# Shaping a nanobody against subtilisin inhibitor 1

Our target is subtilisin inhibitor 1 from the Andropogoneae grasses, or possibly one domain of it: MGRGGLSARSATAVVVDGGGNKELKSSWPETVGKHMVEAIAIIKSERQDVILELHTADDPQPPDYNDQRVCLFLDDSLIVVRTPVVG

And here is the nanobody we start from: QVQLVESGGGLVQAGGSLRLSCAASGFTSDNVIRAWFRRAPGKEREFVAAIRVSSGRTFYTDSVKGRFTISRDHAKNTVSLQMNSLRPEDTAVYYCATIFLDNFDLYWGQGTRVTVSA

Predicted structure:
Amino acid sequence: MGRGGLSARSATAVVVDGGGNKELKSSWPETVGKHMVEAIAIIKSERQDVILELHTADDPQPPDYNDQRVCLFLDDSLIVVRTPVVG
Amino acid sequence: QVQLVESGGGLVQAGGSLRLSCAASGFTSDNVIRAWFRRAPGKEREFVAAIRVSSGRTFYTDSVKGRFTISRDHAKNTVSLQMNSLRPEDTAVYYCATIFLDNFDLYWGQGTRVTVSA
Repeated sequence: MGRGGLSARSATAVVVDGGGNKELKSSWPETVGKHMVEAIAIIKSERQDVILELHTADDPQPPDYNDQRVCLFLDDSLIVVRTPVVG
Repeated sequence: QVQLVESGGGLVQAGGSLRLSCAASGFTSDNVIRAWFRRAPGKEREFVAAIRVSSGRTFYTDSVKGRFTISRDHAKNTVSLQMNSLRPEDTAVYYCATIFLDNFDLYWGQGTRVTVSA
């Protein structure tokens, strides 16, 4: 980790919660009922590092845990129908 | 390198029409969603319309269904929003967005202002 220079600001970012870091947000209940475009915008603005997967509403959660994956479960209108979570 | 440039905003009377355009450069993939959002003064940005470019499938927020139409011009890498039957509550800065479906990177344009007078 030789890259210093992270700008700490008063904005609501991980750095704002003090030196121990607020650990990474892993759940987005606020996106349920929103269109996938809005949900993607929210999630990627807060966690640029996650890898999103699109699923239909009745797909099962993938069985293997992946700490970088966030599944979006979408109905036919591309509305988020389950809370997106890391897993 | 990815750039999105909106155009077509302006002042229009209620009941009128405007057509917004969003030209994109710096990529050629059609595995994207192109979208319009808007932000009225003092409010959060809200979703308006989206199109999956590869299929042409479109999606709209309820308040604009039947009045707004999103469309794509494949050859020009341009997406447009035809806005008919405009109302004062449609007044906002309209932003185009592009989401790349291979990695879900998200890019925004600078916005174009639409003002609908009573």

Residues are numbered sequentially along each chain, without an antibody scheme. Every structure and binding outcome we discuss is computed rather than measured.

Let's get our bearings on the target. A helix presents Met36, Val37, Glu38, Ile40 and Ala41. A strand carries Leu52, Glu53 and Leu54, and loops supply His35, Leu78 and Ile79.

The starting nanobody meets the helix with Ile33 from CDR1, Phe37 and Phe47 from the framework, and Ile99 and Leu106 from CDR3. Its Phe104, also in CDR3, spans helix and strand. In CDR2, Phe59 lies against target His35, and Arg57 hydrogen-bonds to the backbone of target Asp76. We make each variant from the best design so far, which we call the template, and compare the two.

## 1. F59R/I99R

We begin with F59R/I99R, and predicted binding is reduced. In the template, Phe59 rests on target His35, and Ile99 on target Val37 and Ile40. With two arginines, the nanobody cannot be placed reliably, so we have no new contacts to read. Burying charge against the nonpolar helix is a plausible cost, but either mutation could be responsible.

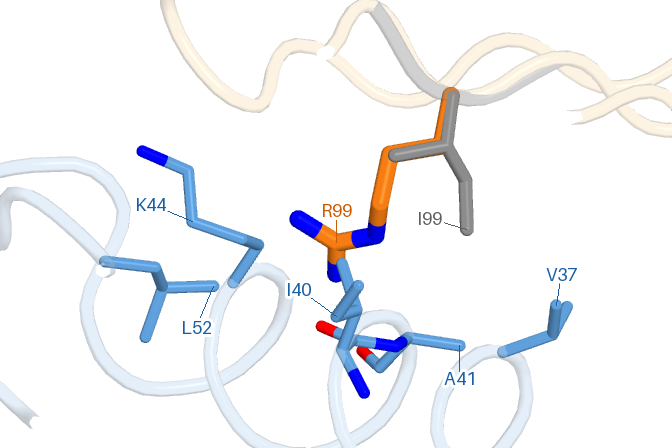
I99R is laid onto the template's pose near target Val37, Ile40, Ala41, Lys44 and Leu52, with the old side chain gray, the new one orange and target residues blue. Only one of the repeated predictions is pictured each time, with dashes for its possible hydrogen bonds; only those that persist from model to model count as bonds in the text.

## 2. F104A/L106V

The CDR3 pair F104A/L106V ranks lower. Before the change, Phe104 covers target Ile40, Leu52 and Leu54, while Leu106 meets target Ala41. Afterward, the binding geometry is uncertain. Both side chains shrink, so we can suspect that too much nonpolar surface is left uncovered.

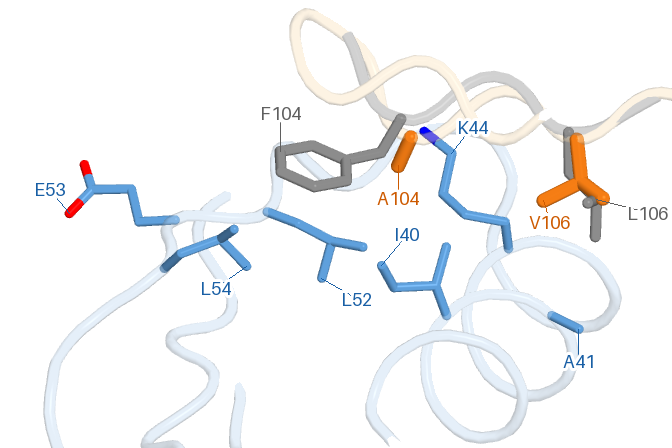
F104A/L106V is superimposed on the template's pose beside target Ile40, Ala41, Leu52 and Leu54.

## 3. I99P

I99P is expected to hurt. Isoleucine sits against target Val37 and Ile40, whereas the proline variant yields no dependable model of the complex. Proline restricts the backbone and lacks an amide hydrogen, so it may distort CDR3 as well as take away packing surface.

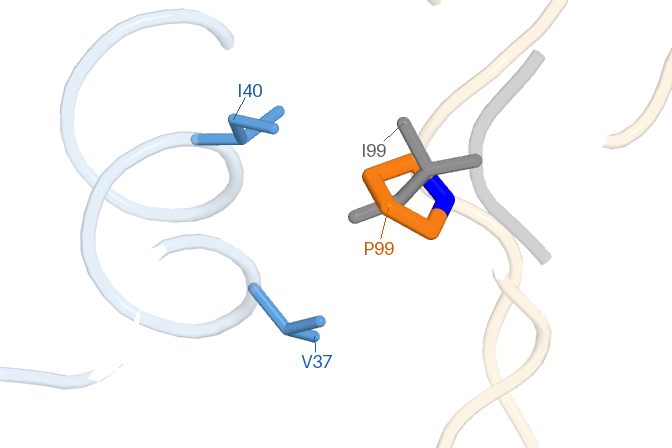
I99P is overlaid on the template's pose with target Val37 and Ile40.

## 4. R57K

With R57K in CDR2, predicted binding is essentially unchanged. Lysine keeps the positive charge but loses arginine's hydrogen bond to the backbone of target Asp76, and finds no lasting contact in its place. That bond apparently contributes little, and we keep the starting template.

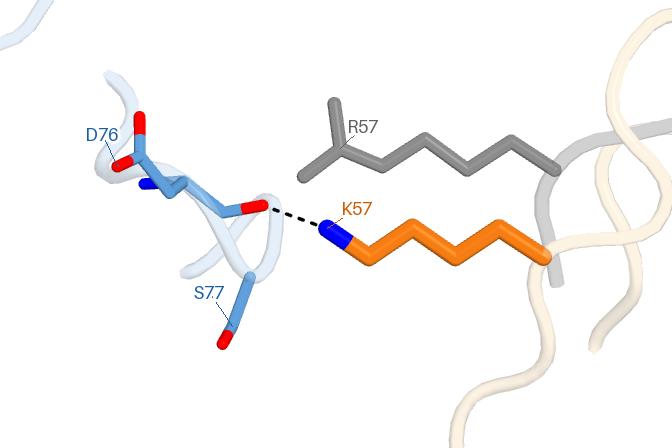
R57K appears beside target Asp76 and Ser77.

## 5. R57Y

At the same position, R57Y is predicted to boost binding. The bond to target Asp76 goes again, and tyrosine only grazes target His35. So light a contact hardly explains the gain, although shedding a positive charge here may be favorable. The Tyr57 variant becomes our template.

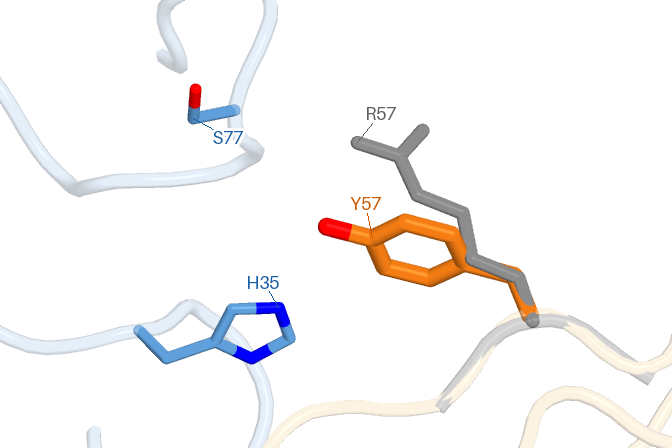
R57Y is shown near target His35 and Ser77, with the old binder laid onto the new pose.

## 6. F104L

F104L ranks about level with the template. Phenylalanine reaches target Ile40, Leu52 and Leu54; leucine keeps the strand leucines and lets go of Ile40. Elsewhere, binder Ile33 picks up target Met36. A smaller hydrophobic side chain seems adequate, but with no gain the template retains Phe104.

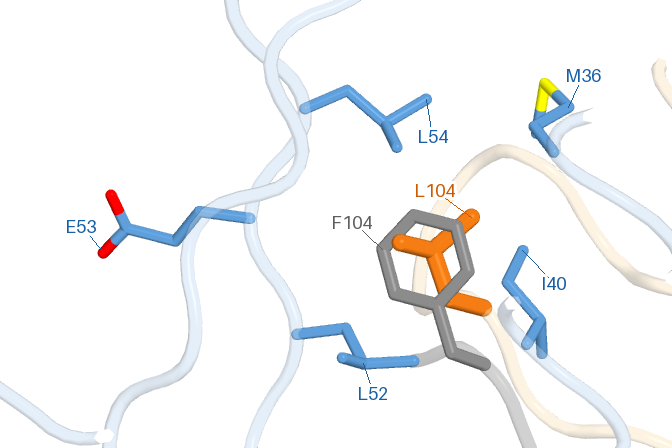
F104L is drawn with target Met36, Ile40, Leu52, Glu53 and Leu54.

## 7. L106V

On its own, L106V makes little difference to predicted binding. Leucine leans on target Ala41 and Lys44, while the shorter valine just brushes Ile40 and Ala41. This tolerance points to F104A as the likelier problem in variant 2, though the template has changed since then. Leu106 stays.

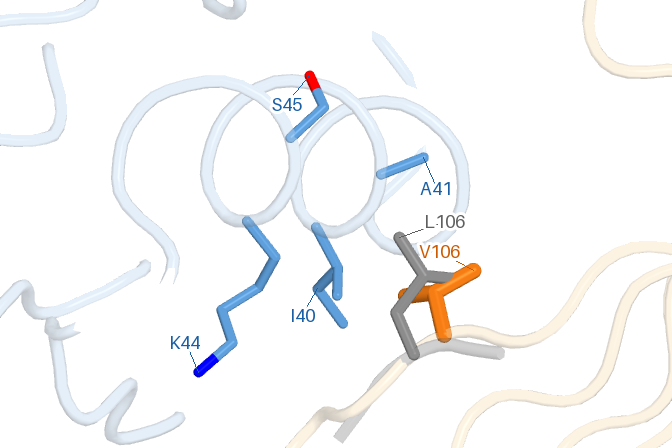
L106V is seen alongside target Ile40, Ala41, Lys44 and Ser45.

## 8. Y57N/I99V

Now take Y57N/I99V: predicted binding is improved. Tyr57 had only skimmed target His35, and Asn57 has no consistent partner. Val99, one carbon smaller than isoleucine, keeps target Val37 and releases Ile40.

Notice that the nanobody also shifts. Its Ile33 gains contact with target His35 and Met36, and its Phe47 trades target Val37 for His35. Binder Ala50 leaves target Val37, and binder Phe104 leaves target Ile40. Perhaps the smaller residue at 99 lets the nanobody settle differently on the helix, but this variant cannot divide the credit. We carry both mutations forward.

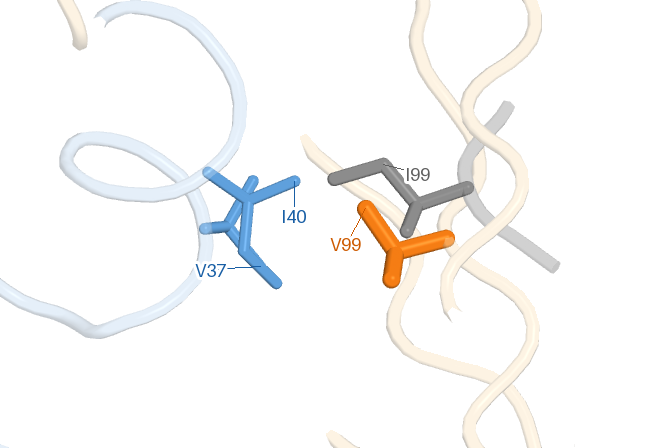
I99V is shown with target Val37 and Ile40.

## 9. N57K/L106M

The N57K/L106M variant is predicted to bind worse. Unlike asparagine, Lys57 hydrogen-bonds to the backbone of target Asp76, and Met106 meets target Ala41 as leucine did. But the pose moves, and Leu101 in CDR3 comes off target Met36. We cannot say which mutation is to blame, only that an added hydrogen bond does not guarantee a better design.

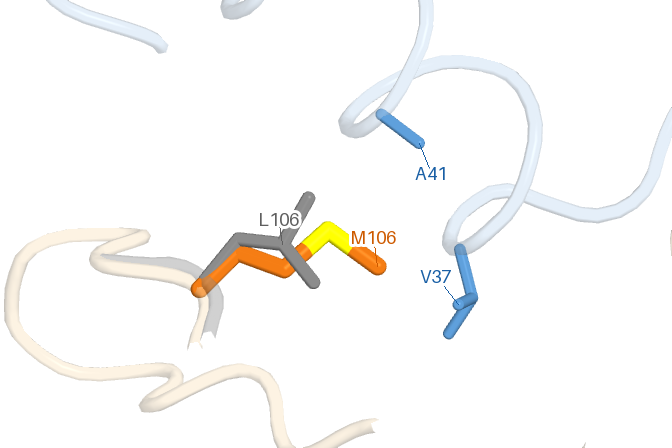
L106M appears near target Val37 and Ala41, with the old binder superimposed on the new pose.

## 10. F104L

We return to F104L, now alongside Asn57 and Val99, and it is expected to help. In this template, phenylalanine touches only target Leu52 and Leu54. Leucine keeps both and adds Glu53 as the pose adjusts.

Why was the same mutation neutral in variant 6? There it cost a contact with target Ile40. Here that contact is already gone, so leucine may fit the strand better with nothing to give up. Leu104 joins the template.

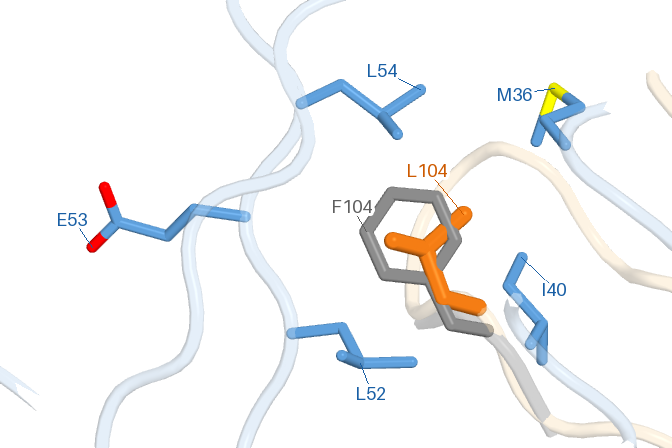
F104L is pictured among target Met36, Ile40, Leu52, Glu53 and Leu54.

## 11. I33L/F59G

I33L/F59G leaves predicted binding about where it was. In CDR1, Leu33 holds target Met36 and Val37 but drops His35. Phe59 had covered target His35 and Ile79, whereas glycine scarcely reaches His35. Binder Leu101 also loses target Met36. The contacts don't explain why these losses are tolerated, and neither mutation is adopted.

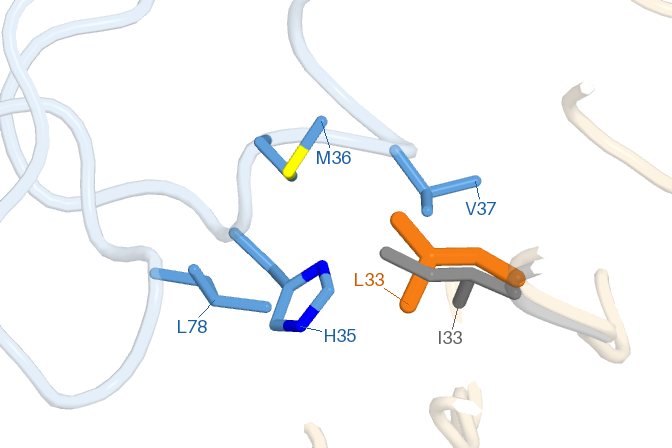
I33L is drawn beside target His35, Met36, Val37 and Leu78.

## 12. R52T

In CDR2, R52T has no appreciable effect on the ranking. Arginine and threonine both make only glancing contact with target Leu78. Since they differ so much in length and charge, binder position 52 looks peripheral. The template keeps its arginine.

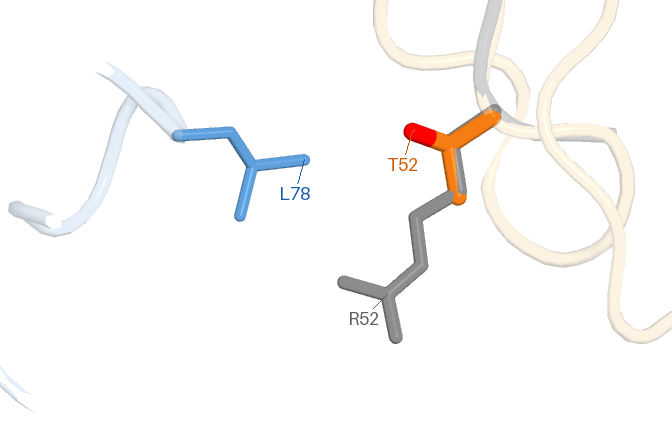
R52T is shown next to target Leu78.

## 13. L104Q

L104Q is predicted to diminish binding. Leucine lies along target Leu52, Glu53 and Leu54, and glutamine touches Ile40, Leu52 and Leu54. The side chain still reaches the patch, so the likely issue is chemistry: a polar amide gives up water to sit among hydrocarbon side chains that offer it no hydrogen bonds.

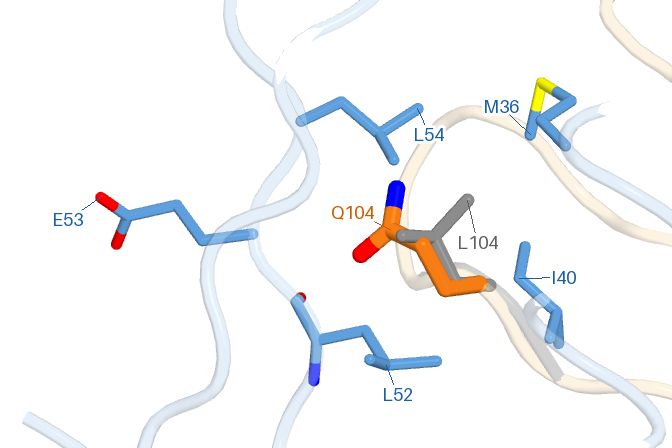
L104Q appears with target Met36, Ile40, Leu52, Glu53 and Leu54.

## 14. F59V

Back in CDR2, F59V ranks lower than the template. The phenyl ring bridges target His35 and Ile79, while valine reaches only His35. It is tempting to blame the lost contact, but glycine loses it too in variant 11 with no net penalty. Valine's branched shape may suit this spot poorly, or I33L may have compensated there.

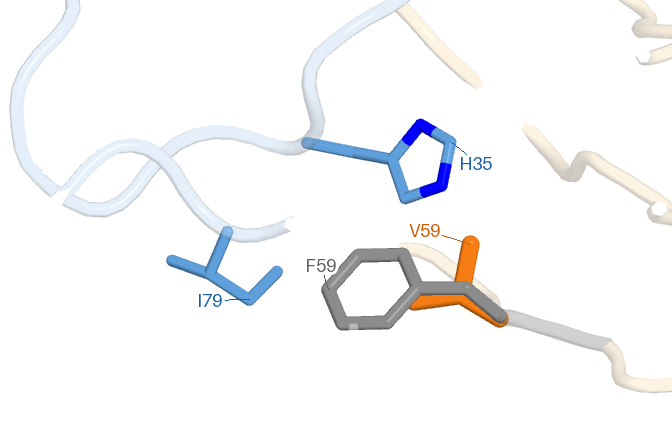
F59V is seen with target His35 and Ile79.

## 15. V99I

V99I restores the starting residue, and predicted binding is reduced. Isoleucine keeps target Val37 and adds Ile40, and binder Phe47 regains target Val37. In exchange, binder Leu104 loses target Glu53, and binder Leu106 loses target Ile40. The extra carbon seems to improve local packing at the expense of other CDR3 residues. With position 99 isolated, we have reason to think valine contributed in variant 8.

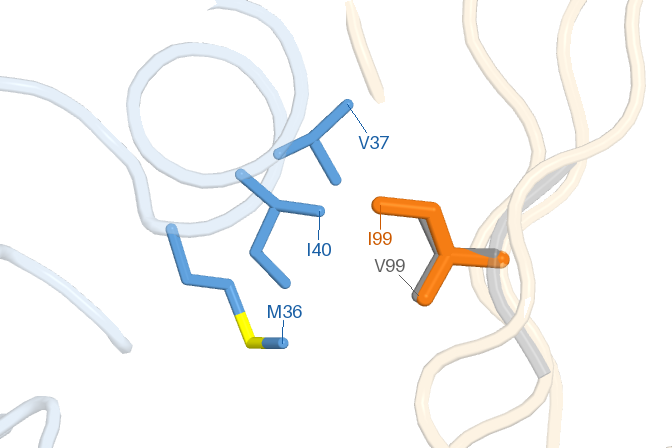
V99I is pictured against target Met36, Val37 and Ile40.

## 16. V32D/V99I

The combination V32D/V99I is expected to hurt. Position 32 in CDR1 has no stable contact with the target as either valine or aspartate. Ile99 again reaches target Ile40 as well as Val37, and binder Leu104 and Leu106 suffer the same losses as before. V99I could account for the result, so we learn little about the aspartate.

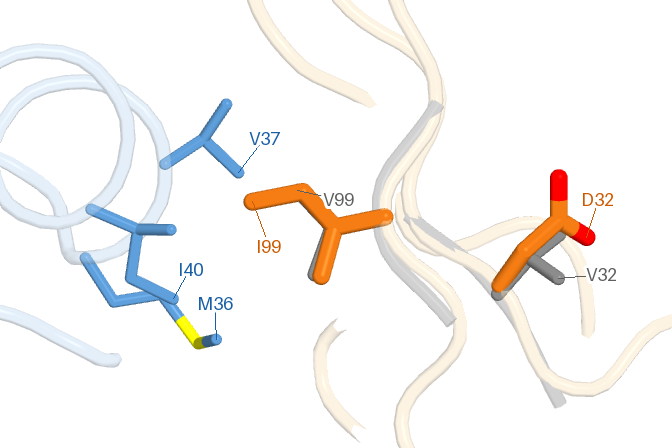
V32D/V99I is shown with target Met36, Val37 and Ile40.

## 17. R52N/L101D

With R52N/L101D, the nanobody is predicted to bind far worse. Asn52, like arginine, merely skims target Leu78. Leu101, however, had rested on target Met36, and aspartate makes no persistent contact. The pose shifts, with target Val37 leaving binder Val99 and meeting binder Ala35 and Phe47. Because position 52 tolerated threonine, putting a charge in place of the hydrophobic Leu101 is the likelier cause, though it is not tested alone.

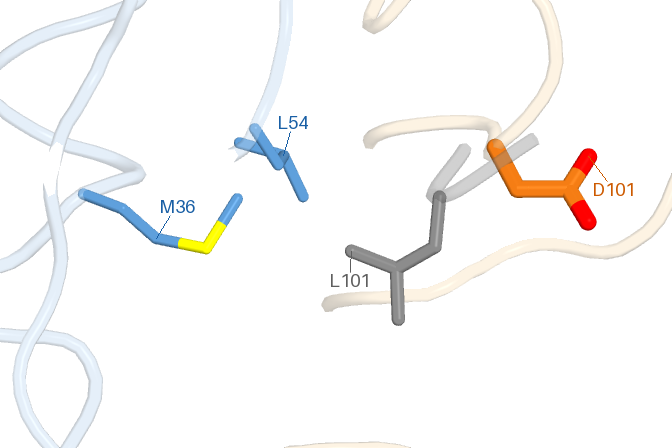
L101D is drawn near target Met36 and Leu54.

## 18. L104G/L106M

L104G/L106M ranks far lower. Where Leu104 covered target Leu52, Glu53 and Leu54, glycine has only faint contact with Ile40 and Leu52. Met106 preserves leucine's contacts with target Ile40 and Ala41. Uncovering the strand, and perhaps loosening CDR3, is the natural explanation. Still, both variants carrying Met106 rank lower, so we cannot rule out a cost there.

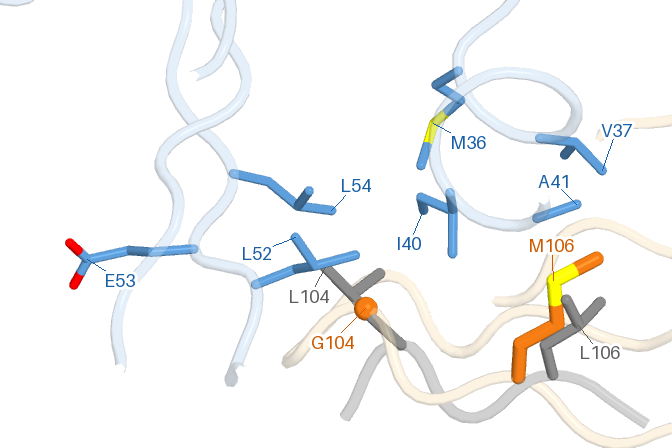
L104G/L106M is shown among target residues including Ile40, Ala41, Leu52, Glu53 and Leu54.

## 19. F59P

F59P is predicted to diminish binding. Proline retains the contact with target His35 but loses Ile79, while binder Arg52 settles more closely on target Leu78. Given the neutral glycine-containing variant, lost bulk may not be the whole story; proline could also strain the CDR2 backbone.

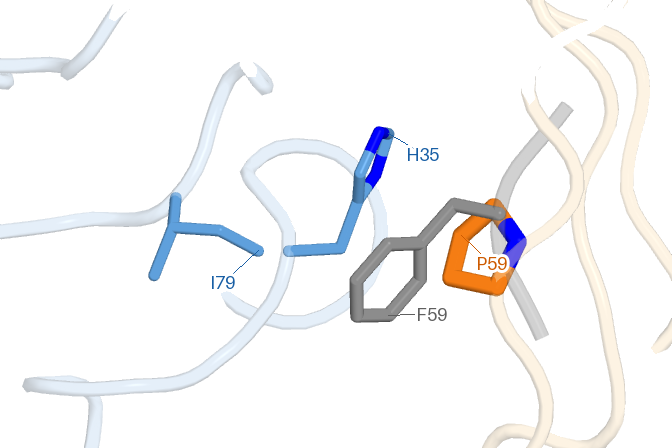
F59P appears beside target His35 and Ile79.

## What this target wants from a binder

The best design overall is variant 10, which carries R57N/I99V/F104L relative to the start. It ranks far higher than the starting nanobody, and its interface is predicted with confidence.

Here is its sequence: QVQLVESGGGLVQAGGSLRLSCAASGFTSDNVIRAWFRRAPGKEREFVAAIRVSSGNTFYTDSVKGRFTISRDHAKNTVSLQMNSLRPEDTAVYYCATVFLDNLDLYWGQGTRVTVSA

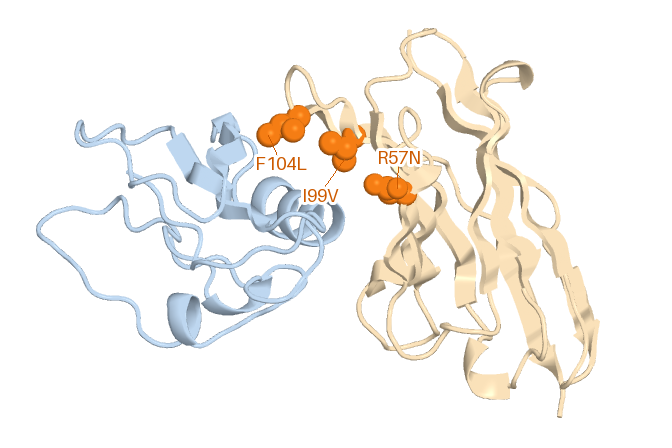
The whole final complex has the target in pale blue and the binder in pale orange, with side chains that differ from the start as orange spheres.

So what should we take away? The predictions favor a largely hydrophobic CDR3 fitted across the target's helix and strand. At binder position 99, they prefer a compact valine on target Val37, even though isoleucine touches more. At 104, they favor leucine along target Leu52 to Leu54, an advantage that appears once Asn57 and Val99 are present. Binder Leu101 on target Met36 looks important, while Leu106 covers target Ile40 and Ala41 and can be shortened to valine without penalty in an earlier template.

Around that core, binder Ile33 lies on target His35, Met36 and Val37. Framework residues Phe37, Phe47 and Trp108 together cover target His35, Val37, Glu38 and Ala41, though no variant tests them. At binder position 59, phenylalanine on target His35 and Ile79 is preferred to valine or proline. Position 57 needs no hydrogen bond to the target, and the higher-ranking designs leave it uncharged.

The predictions argue against proline at 59 or 99 and a polar side chain at 104. On the less direct evidence of paired mutations, they also discourage charge at 99 or 101 and cutting 104 down to alanine or glycine. What they favor is nonpolar side chains sized so that their neighbors can reach the target too.